Researcher: The target is a copper(I)-binding protein from Pseudomonadota.

Target sequence: MLRILMATLLATFCTLATAHEFTVGSLRIDHPWSRALPPNAPAGAAYMVIHNEGTDADALVSASTPIADKAELHTHVMSGEVMKMQQVESVAIPAGGEARFAPGGNHVMLFGLKKPLVAGESFPLTLVFEKAGAVDVEVKIEQDAPAADEHMNH

Starting binder: DNNEPKDYLVLLVWFDEKNKEWLMKFVRVYDAKDKDEAIERAGDEIMRRFGAKRYILWFIKQVPQ

Predicted starting complex, target first:
């Protein structure tokens, strides 16, 4: 009982401590996050910044997560006043540069969510890079953009 | 309480049944009382202008005026 209790507390604490930065080879993945969604949302997305501190270009070629049936790499193209989501086979990460995943830009699209995305929780996401290989990251679920909770306290 | 109107940037996503594709649009909403009003006004715009039948709130942020 006590050992299980201590391990649970450590796992929870470690999850919070490791949610902001992950590394694989010469790549650094900063702040993987997702927005909280209502329970019946048909899709979600994950965002992050991937820095390439090496001298060779790399590419993100796939993603997967146990909390969704399918994860796809998406970008967008303009069509008049709207953006069309478009699946891509890879997202380039230039040598000495970065690839940014943000709302309205590149993102990891999650289809068939198996559970609600609840703010304050996290979920695992596996990223596969052409050269650096696979890395598991933890995606932090956030209520919205980082907004102070001040209006609720007035 | 803060009763001052605020500006919001709202990103909405919807499925276009005609072309079988996902669409998204940033909508800037001026002088909203709160996020709920901003979301409603942004939703009304994409329903009216682009024929969306329903939509997903993808992103919302209060922005400077």
């Amino acid at each position: 009982m006590l050992r299980i209790l201590m391990a649970t507390l450590l796992a929870t604490f470690c999850t919070l401590a490791t949610a902001h930065e992950f590394t694989v080879g010469s790549l650094r993945i900063d702040h993987p996050w997702s927005r909280a969604l209502p329970p019946n949302a048909p899709a979600g997305a994950a965002y992050m910044v991937i820095h390439n501190e090496g001298t060779d270009a790399d590419a993100l070629v796939s993603a997967s997560t146990p909390i969704a049936d399918k994860a796809e790499l998406h970008t967008h193209v303009m069509s008049g006043e709207v953006m069309k989501m478009q699946q891509v086979e890879s997202v380039a990460i230039p040598a000495g540069g970065e690839a940014r995943f943000a709302p309205g830009g590149n993102h990891v699209m999650l289809f068939g969510l198996k559970k609600p995305l609840v703010a304050g929780e996290s979920f695992p996401l596996t990223l596969v890079f052409e050269k650096a290989g696979a890395v598991d990251v933890e995606v932090k679920i956030e209520q919205d953009a980082p907004a102070a909770d001040e209006h609720m306290n007035h | 309480d803060n009763n001052e109107p605020k500006d919001y940037l709202v990103l909405l996503v919807w499925f276009d049944e005609k072309n079988k594709e996902w669409l998204m649009k940033f909508v800037r909403v001026y002088d909203a009382k709160d996020k709920d009003e901003a979301i409603e006004r942004a939703g009304d715009e994409i329903m009216r202008r682009f024929g969306a039948k329903r939509y997903i709130l993808w992103f919302i942020k209060q922005v400077p005026q």

Modeller: The structures are modelled and nothing is measured, so every effect on binding is a prediction.

Researcher: The first step is Leu11Ser, in the binder's first strand, where leucine rests against target Pro103. Is it beneficial, detrimental or neutral?

Modeller: Detrimental, by prediction. Serine makes no lasting contact, probably because it is too short and polar to cover the proline ring.

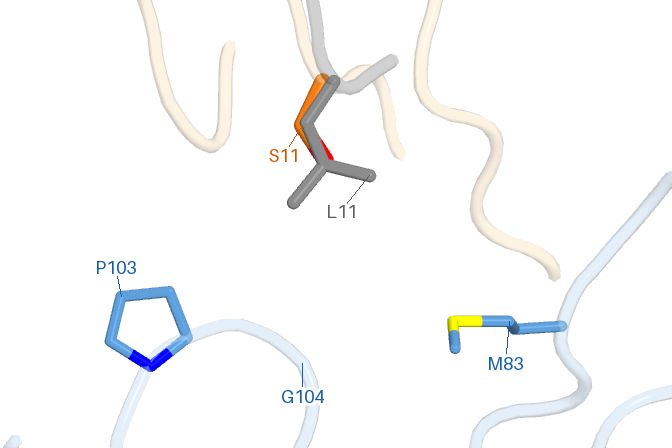
Leu11Ser beside target Pro103, with the old side chain gray, the new one orange and target residues blue. Only one of the repeated predictions is pictured each time, with dashes for its possible hydrogen bonds; the text goes by what most predictions agree on, which may be fewer bonds.

Researcher: Binder Ile56, in the third strand, lies against target Pro42. Does Ile56Arg weaken the interaction?

Modeller: Yes, in the model. Arginine still meets Pro42, but the pose shifts and binder Trp58 loses target Gly44 and Ala45. A long, charged chain may fit this nonpolar spot poorly.

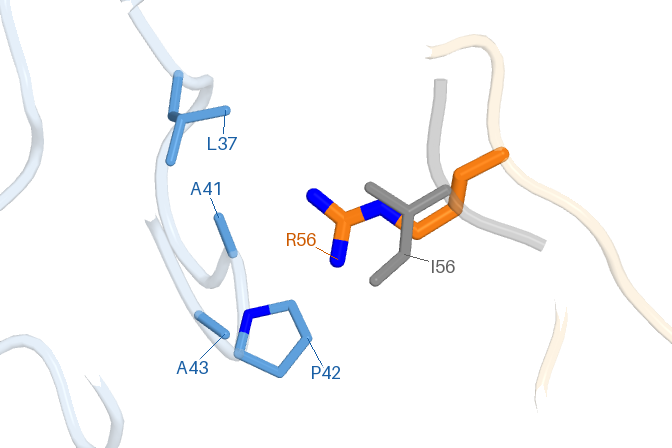
Ile56Arg with target Leu37, Pro42 and Ala43.

Researcher: Binder Phe26, in the second strand, touches target Met83 and Gly104. True or false: Phe26Leu makes a weaker binder.

Modeller: True, as predicted. Leucine keeps neither contact, and binder Leu11 loses target Pro103. The broad ring seems to supply reach and support its neighbour.

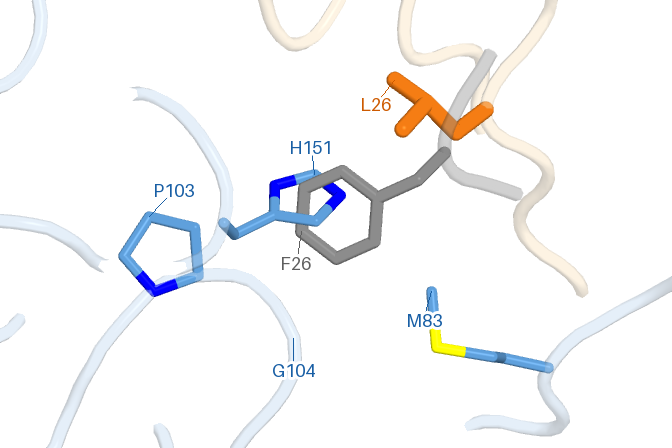
Phe26Leu with target Met83, Pro103 and Gly104.

Researcher: Binder Met24, in that strand, pairs backbones with target Met83 and touches Met83, Met85 and Gly104. How does Met24Lys compare with the reference, our best design so far?

Modeller: Its predicted affinity falls short. Lysine keeps the pairing and both methionines, trades target Gly104 for His76, and hydrogen-bonds to the Pro103 backbone. That bond may not repay the cost of placing a charge among methionines.

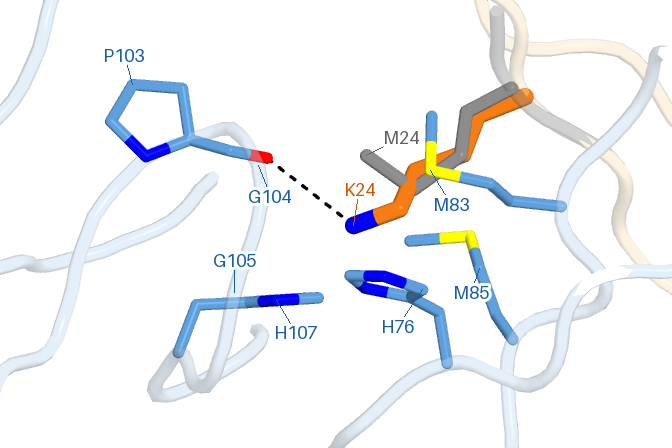
Met24Lys with target His76, Met83, Met85 and Pro103.

Researcher: Next along, binder Lys25 touches target Val82 and hydrogen-bonds to the Glu81 backbone. Is binding impaired by Lys25Tyr?

Modeller: Yes, severely, the prediction says. Tyrosine lies against both residues without the hydrogen bond, and binder Trp58 loses target Ala43. Giving up that bond and a positive charge near a glutamate probably both hurt.

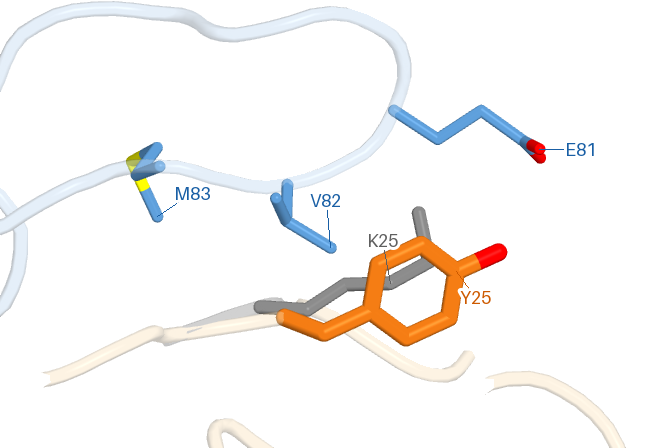
Lys25Tyr with target Glu81, Val82 and Met83.

Researcher: Binder Arg54 sits in a loop with no lasting target contact. Which label suits Arg54Gln?

Modeller: Beneficial, in the prediction, so it joins the reference. Glutamine also stays clear of the target, while binder Trp22 gains target Pro42. Any effect is presumably indirect, and the contacts leave its cause unclear.

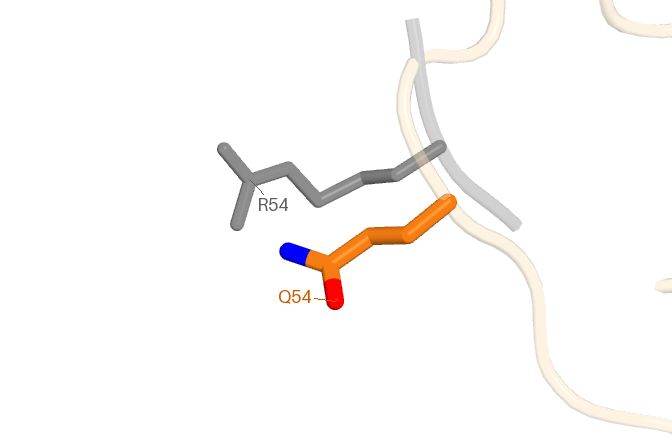
Arg54Gln, with no target residue close enough to draw.

Researcher: Binder Lys35, in the helix, grazes target Asp144. Does Lys35Met weaken the interaction?

Modeller: Yes, it is predicted to. Methionine rests on target Pro146 instead, which may not make up for a lost attraction to the aspartate.

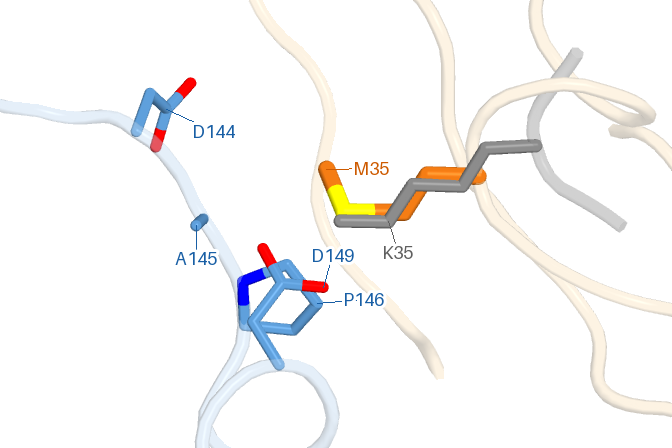
Lys35Met with target Asp144 and Pro146.

Researcher: Also in the helix, binder Phe50 leans on target Glu81 and Val82. True or false: Phe50Met weakens binding.

Modeller: True in the model. Methionine touches the same residues, so the contacts don't explain it. Perhaps a rigid ring fills the space better.

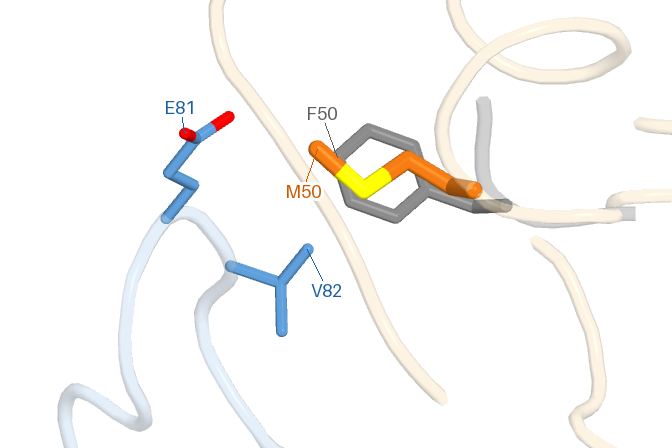
Phe50Met with target Glu81 and Val82.

Researcher: Binder Trp58, in the third strand, covers target Ala43, Gly44, Ala45, Met85 and Met109 and hydrogen-bonds to Tyr47. How does Trp58Tyr compare with the reference?

Modeller: It falls short in predicted affinity. Tyrosine retains only Ala45 and Met85. Binder Ile56 gains target Ala43, but binder Leu57 loses its backbone hydrogen bond to target Arg35. The hydroxyl may sit badly on this largely nonpolar patch.

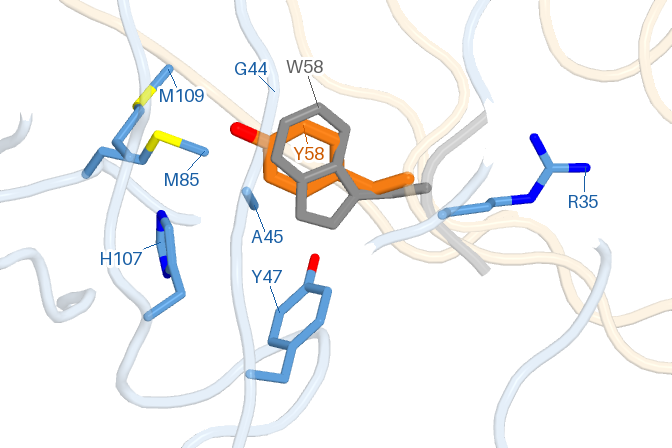
Trp58Tyr with target Arg35, Ala45, Tyr47 and Met85.

Researcher: Is binding impaired by Trp58Phe, which replaces the same tryptophan?

Modeller: No, predicted binding is enhanced, and the reference now carries Arg54Gln/Trp58Phe. Phenylalanine keeps target Ala43, Gly44, Ala45 and Met109, giving up Met85 and the Tyr47 bond. Binder Ile56 gains target Ala43, while binder Trp22 loses Pro42. A compact, wholly nonpolar ring seems to matter more than the hydrogen bond.

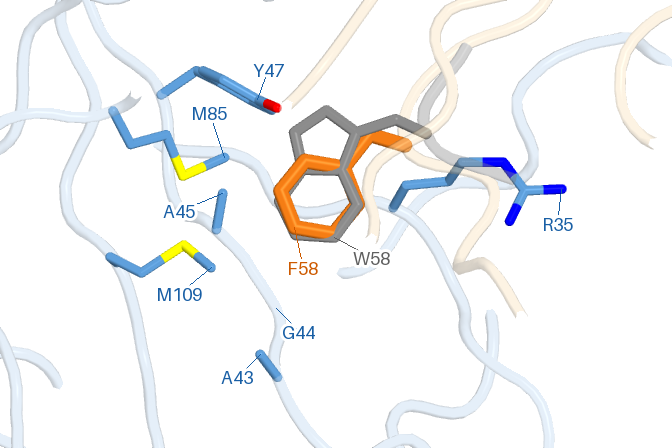
Trp58Phe with target Ala43, Gly44, Ala45 and Met109.

Researcher: Asp1, at the binder's tip, has no stable target contact. Is Asp1Asn beneficial, detrimental or neutral?

Modeller: Predicted to be about neutral, so the reference stands. Asparagine makes no stable contact either, and the charge here probably matters little.

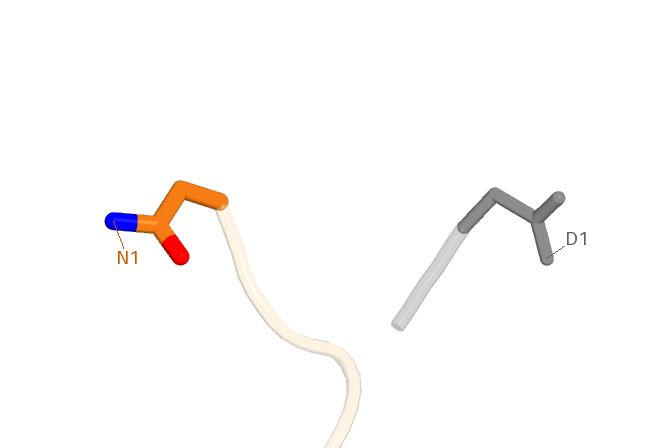
Asp1Asn, with the old binder laid onto the new pose and no target residue close enough to draw.

Researcher: Binder Met24 now touches target His76 as well as Met83, Met85 and Gly104. Does Met24Gln weaken the interaction?

Modeller: Yes, in the prediction. Glutamine keeps the backbone pairing and both methionines but loses His76 and Gly104, although binder Phe58 picks up target Met85. Together with lysine, this suggests the site prefers a nonpolar chain.

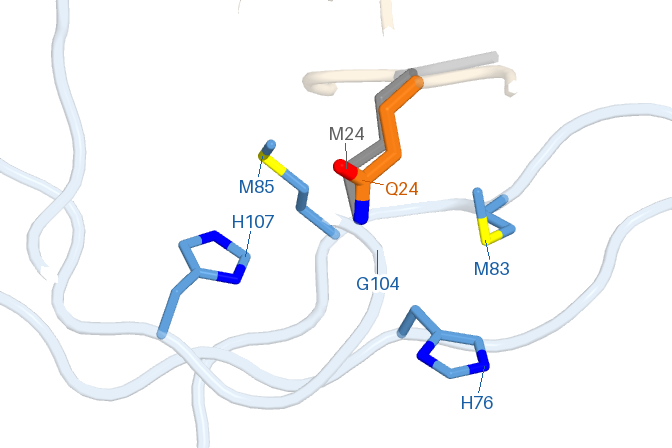
Met24Gln with target His76, Met83, Met85 and Gly104.

Researcher: Binder Leu11 still rests on target Pro103. True or false: Leu11His makes a weaker binder.

Modeller: True, and the predicted loss is large. Histidine only brushes the proline, so its polar ring seems a poor substitute for leucine's hydrocarbon surface.

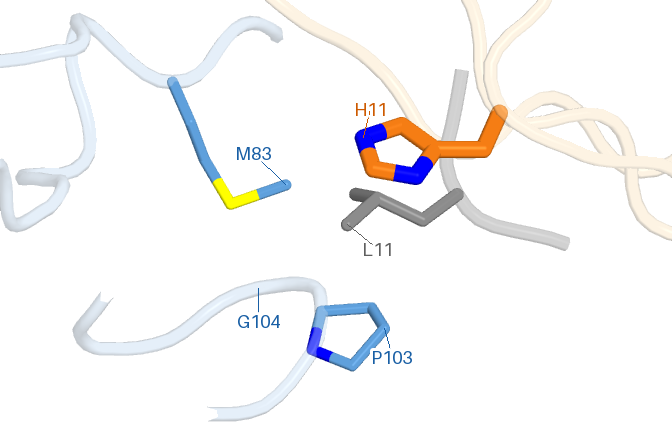
Leu11His with target Met83, Pro103 and Gly104.

Researcher: Binder Phe58 covers target Ala43, Gly44, Ala45 and Met109. How does Phe58Asn compare with the reference?

Modeller: Its predicted affinity falls far short. Asparagine hydrogen-bonds to target Tyr47 but abandons that whole patch. Binder Phe26 loses target Gly104 and binder Ile56 loses Ala43, though binder Trp22 regains Pro42. Again, nonpolar coverage appears worth more than the bond.

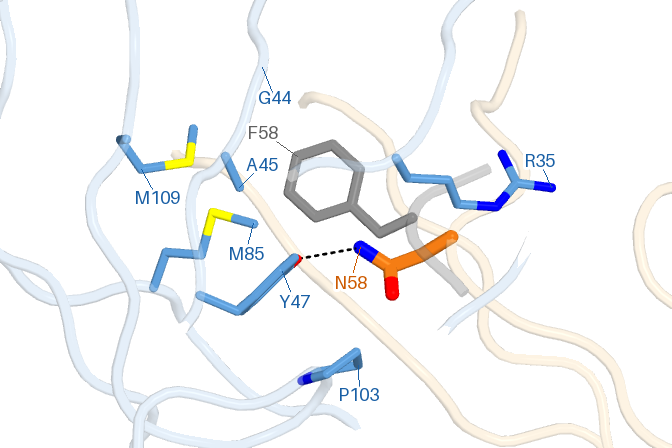
Phe58Asn with target Gly44, Ala45, Tyr47 and Met109.

Researcher: Binder Trp22, in the second strand, pairs backbones with target Met85 and touches Met85, Met109 and Phe111. Is binding impaired by Trp22Phe?

Modeller: Yes, the model has it impaired. The pairing and the Met85 and Phe111 contacts survive, but Met109 is lost. Binder Phe58 gains target Met85, while binder Ile56 loses Ala43. The larger ring probably spans this site better.

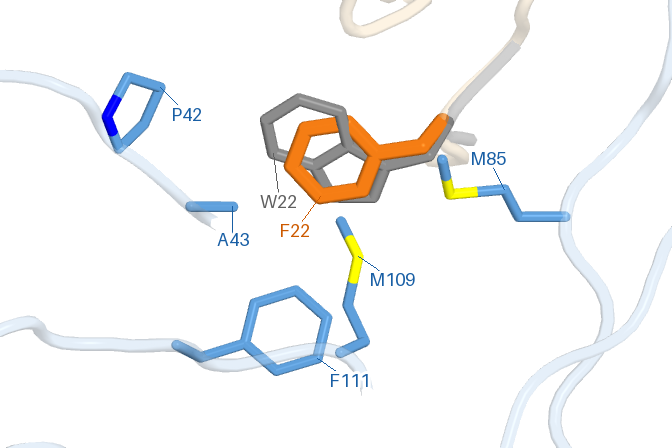
Trp22Phe with target Met85, Met109 and Phe111.

Researcher: Which label suits Leu11Glu, replacing the binder leucine that lies on target Pro103?

Modeller: Detrimental, as computed. Glutamate merely skims target Tyr47, His76, Pro103 and Gly104. Binder Phe26 loses target Met83, and binder Phe58 trades target Ala43 for Met85. Like serine and histidine, it seems too polar here.

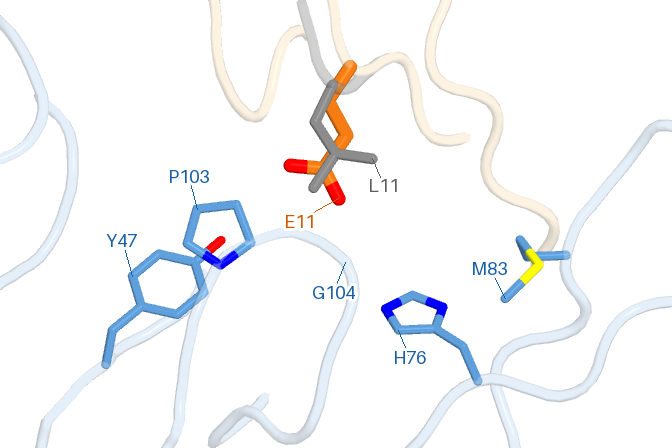
Leu11Glu with target Tyr47, His76, Pro103 and Gly104.

Researcher: Which design is best overall?

Modeller: Arg54Gln/Trp58Phe, which is predicted to bind far better than the start, with a confidently modelled interface.

Final binder: DNNEPKDYLVLLVWFDEKNKEWLMKFVRVYDAKDKDEAIERAGDEIMRRFGAKQYILFFIKQVPQ

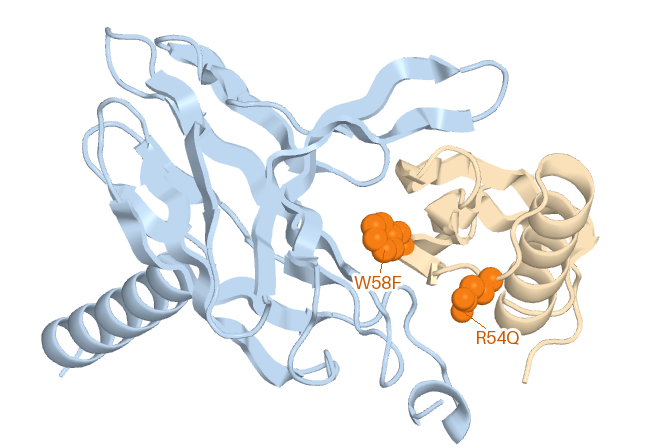
The final complex, with the target pale blue, the binder pale orange and the side chains changed by Arg54Gln/Trp58Phe as orange spheres.

Researcher: What does this target want from a binder?

Modeller: The predictions favor a strand that pairs with the backbone of target Met83 and Met85, surrounded by nonpolar side chains. On the binder, that means tryptophan at 22, methionine at 24 and phenylalanine at 26, with Leu11 on target Pro103 and Ile56 on target Pro42. At binder position 58, phenylalanine suits the target's Ala43 to Ala45 stretch best of the residues tried.

Around the edge, they favor binder Lys25 and Phe50 by target Glu81, binder Lys35 near target Asp144, and glutamine at binder position 54. Binder Glu21 and Arg49 form salt bridges to target Lys84 and Glu81, though no step tests them.

They disfavor polar or charged side chains at binder positions 11, 24, 56 and 58, smaller ones at 22 and 26, and tyrosine at 25, and they suggest that a new hydrogen bond does not pay for lost nonpolar contact here.